Editing a nanobody against the ribosomal silencing factor RsfS

The surface that this nanobody covers on RsfS from Spirochaetaceae is built from strands, a helical stretch and nearby loops. It mixes aromatic and aliphatic side chains with several charged ones. All structures and effects on binding described here come from prediction, and none from a laboratory test.

Target sequence: MENVVINDVLTLAKEIEGLKGSNTLALNLMEHCSWTSYFIITTCSSNAHLKGVVNEIRGKIHSMGYSIKQNRKNTGDSNWVLLDCGDFIIHLMNDELREYYNLEELWKDSEVVYSSSSNVS

Starting nanobody: EVQLQASGGGLVQPGGSLRLSCAASGIIGSIDIFSWYRQAPGKQREVVATILFDYITLYQDSVEGRFTISRDMAKNTVYLQMNSLKPEDTAVYFCNAHVSDDGLSNYWGQGTQVTVSS

Folding the sequences together gives this model.
């Protein structure tokens, strides 16, 4: 059976791009992770931008029928926000943390199902 | 000084189990990502398992269902439970940690040898 969650992932990735999230990627993790099926990873230009994107997409997530699970990873002002929607997890970061954690390179053999940028050379 | 000390390797027969441990000391702040890598002779080092924070786990396809990564938040220690071991799991296993408040540095442990042979 096809995984209908991917259509929702693609929709959210496009929504995030429309809100000016940069270098937005979606990775298929079904072969690597039993916890979730997809990561959506995006870069925000500031904490205010990051909070604005979160506020806008929260309503979209709920309208698609997902709930955002509470987590305790953030302990102050957050430069890395994680929205755990069960079937997918959204990571919003600033540039510095995006480069430092480099989640997409760590698991680079995962299938890329969405990319907002072409090959950067 | 930050140090990652990996242990728990050894010689086992196919189908056996080992539990690797990697304790981080000298950390000021938090470890956001722990990973286990392995390197077999003549091969490049490859990621085997990753744990983000305390719960999001990812595995290489060849070990999924057989290996379990976990961590003890209080001890800054990551574990790799390796079950149903196969000869192709033979490698030196290394732990890696990404630390959030030490200049955004990642650290490597010394390897521990795992040998699966009858």
């Amino acid at each position: 059976m096809e995984n209908v969650v991917i259509n929702d992932v693609l929709t959210l990735a496009k929504e995030i791009e429309g809100l000016k999230g940069s270098n937005t990627l979606a990775l298929n993790l079904m072969e690597h992770c039993s916890w979730t099926s997809y990561f959506i990873i995006t870069t925000c230009s500031s904490n205010a931008h990051l909070k604005g994107v979160v506020n806008e997409i929260r309503g979209k997530i709920h309208s698609m029928g997902y709930s955002i699970k509470q987590n305790r990873k953030n302990t102050g002002d957050s430069n890395w926000v994680l929205l755990d929607c069960g079937d997918f997890i959204i990571h919003l970061m600033n540039d510095e943390l995006r480069e430092y954690y480099n989640l997409e390179e760590l698991w680079k053999d995962s299938e890329v199902v969405y990319s907002s940028s072409s090959n950067v050379s | 000084e930050v140090q990652l000390q990996a242990s728990g390797g050894g010689l086992v027969q196919p189908g056996g189990s080992l539990r690797l441990s990697c304790a981080a000391s000298g950390i000021i702040g938090s470890i956001d990502i722990f990973s286990w890598y392995r390197q077999a002779p003549g091969k490049q080092r490859e990621v085997v398992a990753t744990i983000l924070f305390d719960y999001i786990t990812l595995y290489q396809d060849s070990v999924e269902g057989r290996f379990t990564i976990s961590r003890d938040m209080a001890k800054n220690t990551v574990y790799l439970q390796m079950n149903s071991l196969k000869p192709e799991d033979t490698a030196v296993y290394f732990c890696n940690a990404h630390v959030s408040d030490d200049g955004l540095s990642n650290y490597w442990g010394q390897g521990t040898q795992v040998t699966v042979s009858s």

Residues are numbered sequentially along each chain, without an antibody numbering scheme. Every edit is in the binder, and each variant is built on and compared with the working design, the best one so far.

1. If I introduce D32I, does predicted binding go down? Yes, it drops sharply. The binder's D32, in CDR1, lies against target Y101 and hydrogen-bonds to it. Isoleucine cannot make that bond, and the variant has no reliable placement on the target. This suggests that the site needs a polar partner, so D32 stays.

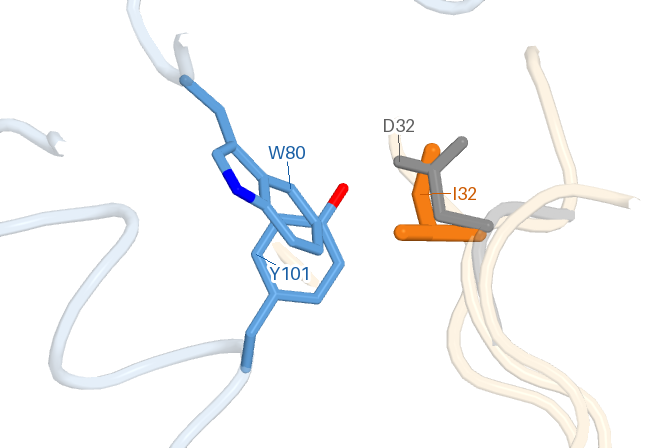
D32I, laid onto the earlier design's pose, is shown with target W80 and Y101, with the old side chain gray, the new one orange and target residues blue. Throughout, dashed lines are the polar contacts of just the one model drawn; the discussion ignores those that don't recur across predictions.

2. Is T57P tolerated without loss of predicted affinity? Yes, affinity is about unchanged. This CDR2 threonine only grazes target H32 and C33, while proline rests against target W35. The backbone apparently accepts the rigid ring, but the new contact brings no clear benefit and the edit is not kept.

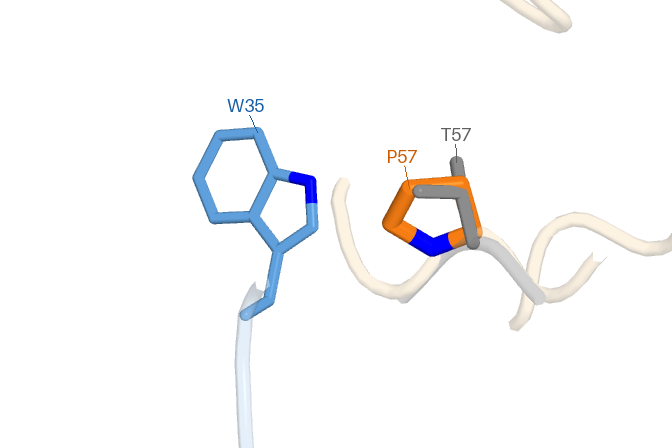
T57P is shown with target W35.

3. How does T50L change modelled binding to the target? It erodes binding severely. The binder's T50, in CDR2, sits against target L106 and W107 and hydrogen-bonds to the tryptophan. With leucine, no dependable complex is predicted. A larger side chain without a hydroxyl may fit this spot poorly, and threonine remains.

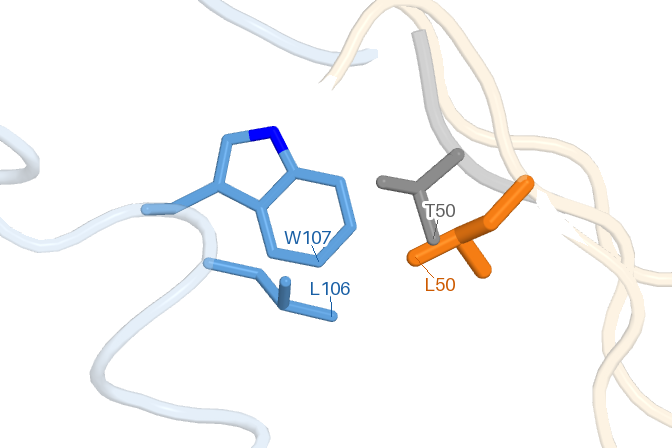
T50L is shown with target L106 and W107.

4. Is the target predicted to be bound less tightly after N106A? No, more tightly. This CDR3 position in the binder only brushes target Y100, whether it holds asparagine or alanine, so the contacts do not explain the gain. N106A enters the working design.

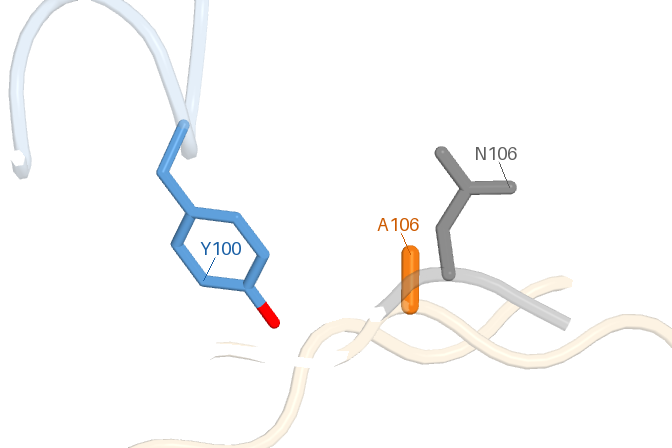
N106A is shown with target Y100.

5. If I introduce Y55N/T57I/L58M, does predicted binding go down? Yes, steeply. In the binder's CDR2, Y55 lies against target W35 and N71 and hydrogen-bonds to D84. T57 makes only glancing contacts, while L58 nestles among target H32, C33, F39 and W107. The variant cannot be placed with confidence and is dropped. Losing the tyrosine ring or reshaping position 58 could each matter, but simultaneous edits leave the cause open.

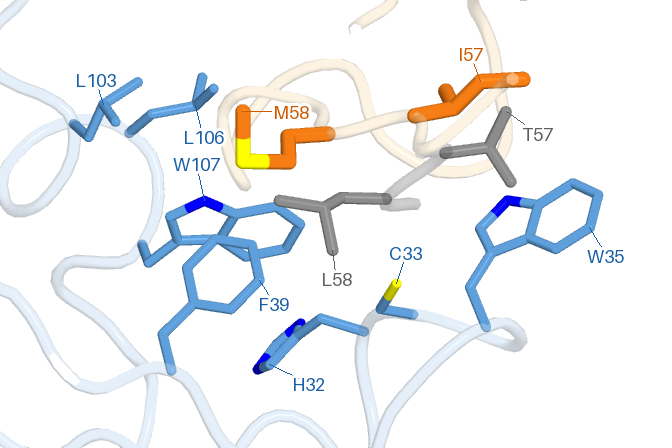
The L58M and T57I edits are shown with target H32, C33, W35, F39 and W107.

6. Is H98K tolerated without loss of predicted affinity? Yes, affinity stays about level. The binder's CDR3 histidine leans on target Y100 and Y101. Lysine keeps those contacts, and its amine reaches the backbone of both tyrosines to form hydrogen bonds. Extra bonds need not bring a net gain, and the working design keeps histidine.

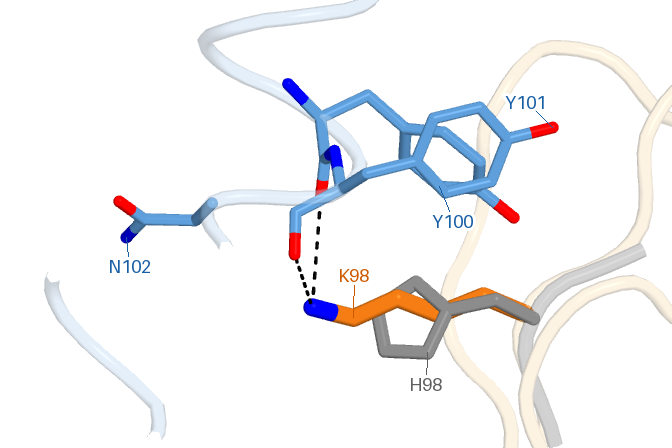
H98K is shown with target Y100, Y101 and N102.

7. How does F53L change modelled binding? It boosts binding. The CDR2 phenylalanine touches target K73, W80 and L82, and leucine retains these while adding N71. The binder's CDR1 also engages target R72, through hydrogen bonds from S30 and the I31 backbone and a salt bridge from D32. Meanwhile, binder T50 loses its hydrogen bond to target W107, and binder I56 its contact with target F39. The smaller side chain may let the target's loop settle closer to CDR1. F53L is carried forward.

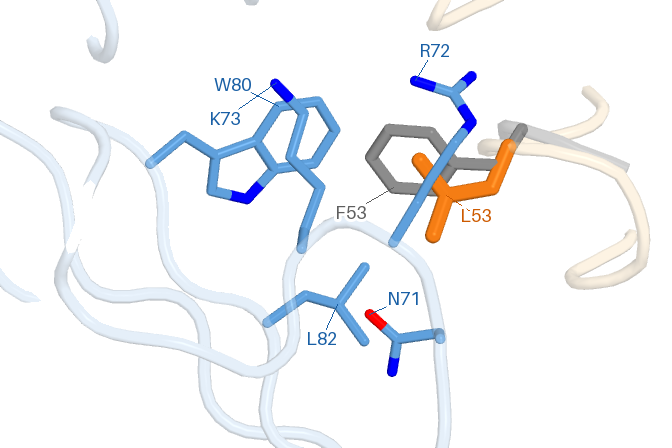
F53L is shown with target N71, R72, K73, W80 and L82.

8. Is the target predicted to be bound less tightly after I33F? Yes, far less tightly. The binder's I33, in CDR1, rests on target Y101, whereas the phenylalanine variant finds no convincing binding position. Both residues are hydrophobic, so the likely problem is shape, with a broad, rigid ring that is hard to accommodate. The edit is discarded.

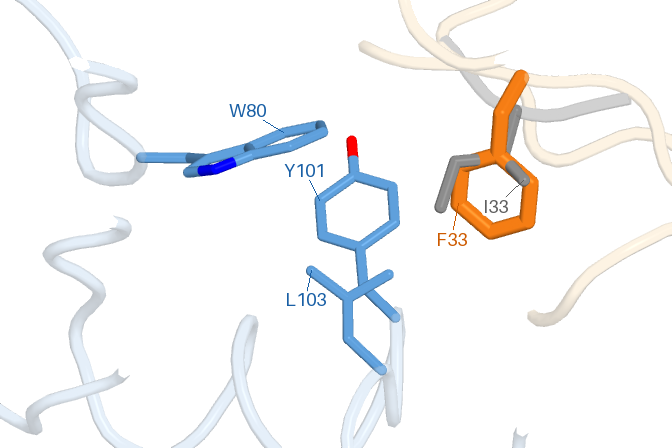
I33F, laid onto the earlier design's pose, is shown with target W80, Y101 and L103.

9. If I introduce I33M/S35T/H98K, does predicted binding go down? No, it goes up. Methionine keeps isoleucine's contact with target Y101 and extends to L103 and L106. Binder T35, also in CDR1, skims target L106, where serine had no steady contact. Binder K98 meets target Y100 and Y101 much as histidine does in the working design. Elsewhere, binder I56 regains target F39, and binder S30 loses its bond to target R72. A flexible methionine filling hydrophobic space is a plausible explanation, especially as H98K alone was neutral earlier, but no variant isolates it. All three edits join the working design.

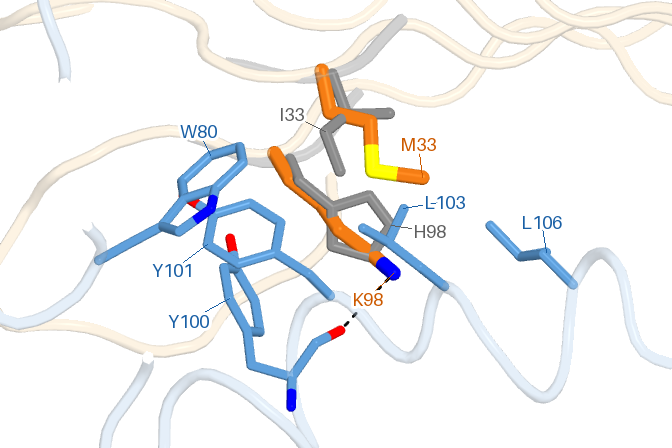
The I33M and H98K edits are shown with target Y100, Y101, L103 and L106.

10. Is Y55I tolerated without loss of predicted affinity? No, a great deal is lost. The binder's tyrosine lies against target W35 and D84, with a hydrogen bond to the aspartate. Isoleucine gives up both partners and touches target N71 instead. The site seems to favor a ring with a polar tip, which also fits variant 5, so Y55 stays.

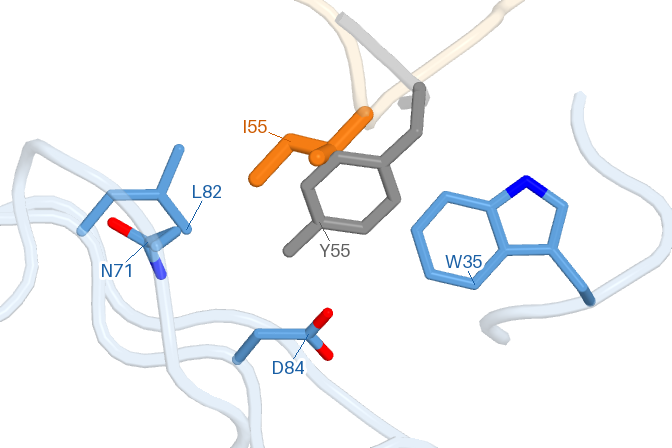
Y55I is shown with target W35, N71, L82 and D84.

11. How does S30G change modelled binding? It leaves binding about as it is. By now this CDR1 serine has only a light contact with target R72, and glycine has no lasting contact at all. The side chain appears to contribute little, and the working design is unchanged.

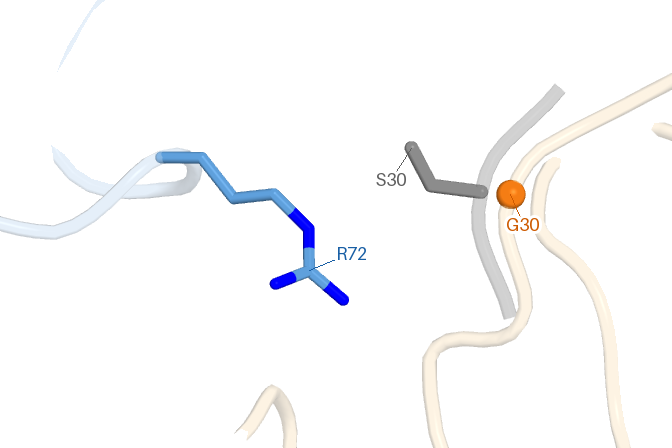
S30G is shown with target R72.

12. Is the target predicted to be bound less tightly after S105H? No, about equally tightly. This CDR3 residue hydrogen-bonds to target Y100 through its own backbone, which histidine does just as serine does. That probably explains the indifference to the side chain. Serine is retained.

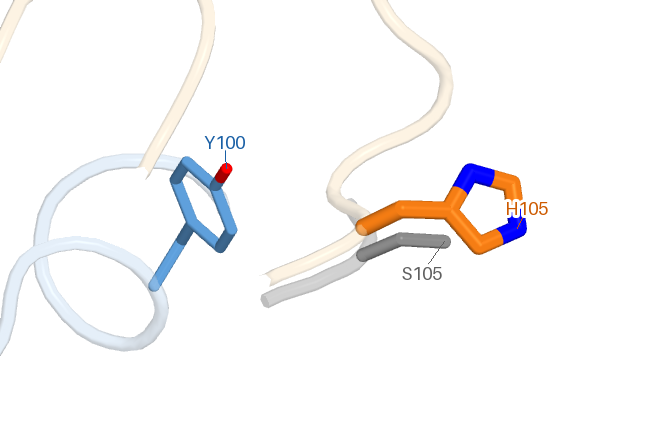
S105H is shown with target Y100.

13. If I introduce I56S, does predicted binding go down? Yes, it falls a long way. The binder's I56, in CDR2, fits into a hydrophobic patch formed by target W35, F39, L82 and I89. The serine variant yields no trustworthy arrangement of the two proteins. A small polar side chain presumably leaves the patch unfilled, and isoleucine stays.

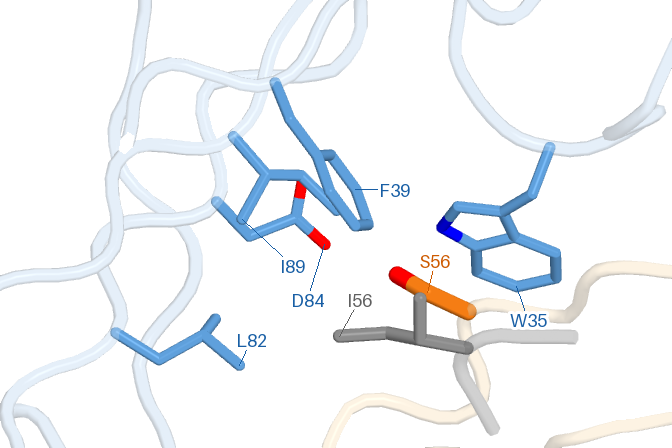
I56S is shown with target W35, F39, L82, D84 and I89.

14. Is T50I tolerated without loss of predicted affinity? No, affinity is lost. Isoleucine keeps threonine's contact with target W107 and adds L106, and binder D61 comes against the like-charged target E31. However, binder Y37 loses target L106, binder I56 loses target F39, and binder K98 no longer bonds to the target's Y100 backbone. Together with T50L, this suggests that extra bulk here disturbs the wider fit. Threonine's own hydrogen bond cannot be the whole story, since the working design already lacks it. T50 remains.

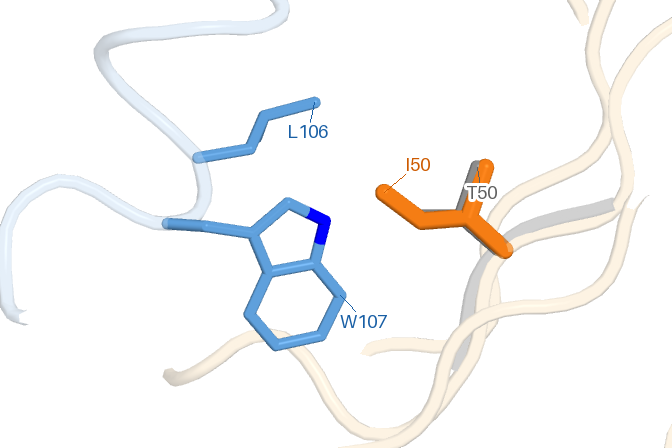
T50I is shown with target L106 and W107.

15. How does S30D/I56V/L58K change modelled binding? It erodes binding heavily. Binder D30 makes fuller contact with target R72 than serine does. Valine at 56 keeps target F39 and gains W107, but loses W35, L82 and I89. Lysine at 58 keeps target H32 and W107 but loses C33 and F39. Binder M33, Y37 and V47 also shed hydrophobic contacts. Thinner coverage of the target's nonpolar surface is a likely cause, though no single edit can be blamed, and none is kept.

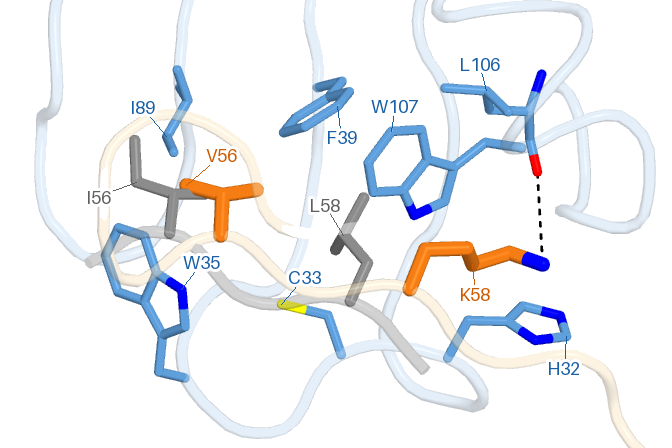
The L58K and I56V edits are shown with target H32, C33, W35, F39, I89 and W107.

16. Is the target predicted to be bound less tightly after L58N? Yes, much less tightly. Asparagine stays on target W107 and hydrogen-bonds to the backbone of target L106, but abandons leucine's contacts with H32, C33 and F39. Although some contacts form elsewhere, binder I31 and D32 let go of target R72, and binder M33 of target L103. The polar side chain seems to shift the interface unfavorably, so the edit is set aside.

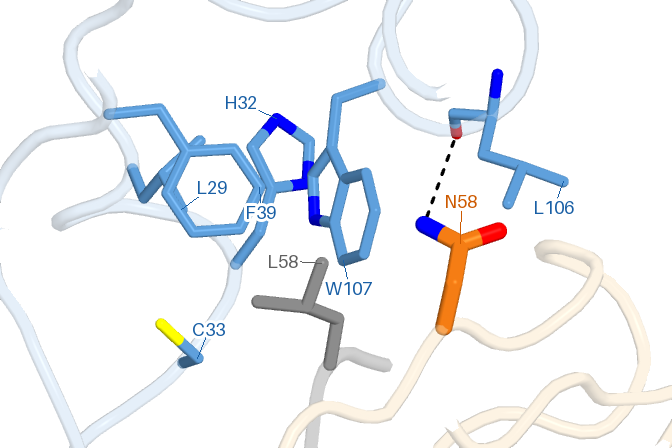
L58N is shown with target H32, C33, F39, L106 and W107.

17. If I introduce L58M, does predicted binding go down? Yes, it drops. Methionine holds target F39 and W107 but exchanges H32 and C33 for L29. Binder Y37 also loses target L106, and binder T50 loses target W107. Hydrophobicity alone appears insufficient at position 58, where leucine's branched shape probably matters. Leucine stays.

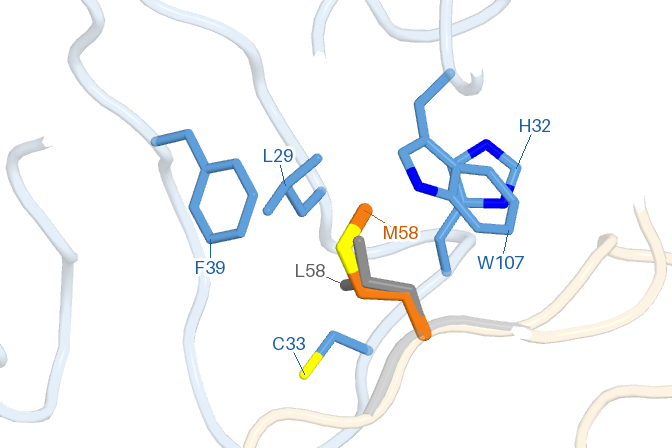
L58M is shown with target L29, H32, C33, F39 and W107.

The best design overall is variant 9, which carries I33M/S35T/F53L/H98K/N106A. It has a confidently modelled interface and is predicted to bind far better than the starting nanobody.

Final nanobody: EVQLQASGGGLVQPGGSLRLSCAASGIIGSIDMFTWYRQAPGKQREVVATILLDYITLYQDSVEGRFTISRDMAKNTVYLQMNSLKPEDTAVYFCNAKVSDDGLSAYWGQGTQVTVSS

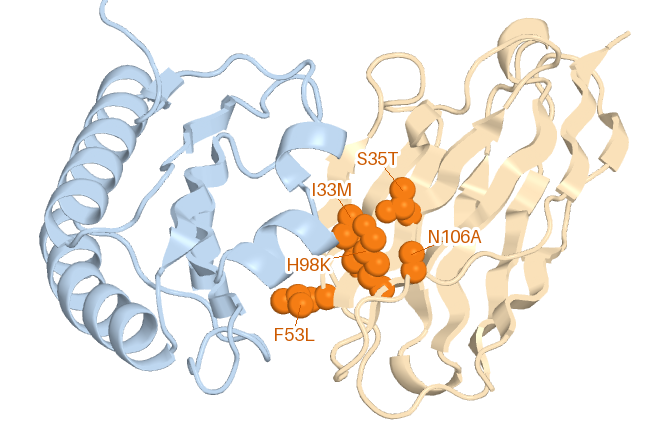
The whole final complex is shown with the target pale blue, the binder pale orange and the side chains that differ from the start as orange spheres.

Against this target, the predictions favor a closely fitted, largely hydrophobic CDR2. That means isoleucine at binder position 56 for target W35, F39, L82 and I89, and leucine at 58 for target F39, W107 and the H32–C33 loop. They also favor tyrosine at 55 to meet target W35 and D84, leucine over phenylalanine at 53, and a compact threonine at 50.

In CDR1, they favor aspartate at 32, which in the final model bonds to target Y101 and forms salt bridges with R72 and K73. Methionine at 33 suits target Y101, L103 and L106, although it is tested only alongside other edits. CDR3 holds target Y100 largely through backbone hydrogen bonds, accepts histidine or lysine at 98, and does better with alanine than asparagine at 106. Binder positions 30, 57 and 105 tolerate the single edits tried. The changes to avoid are a hydrophobic replacement at 32, an aromatic ring at 33, added bulk at 50, loss of the tyrosine at 55, and polar side chains at 56 or 58.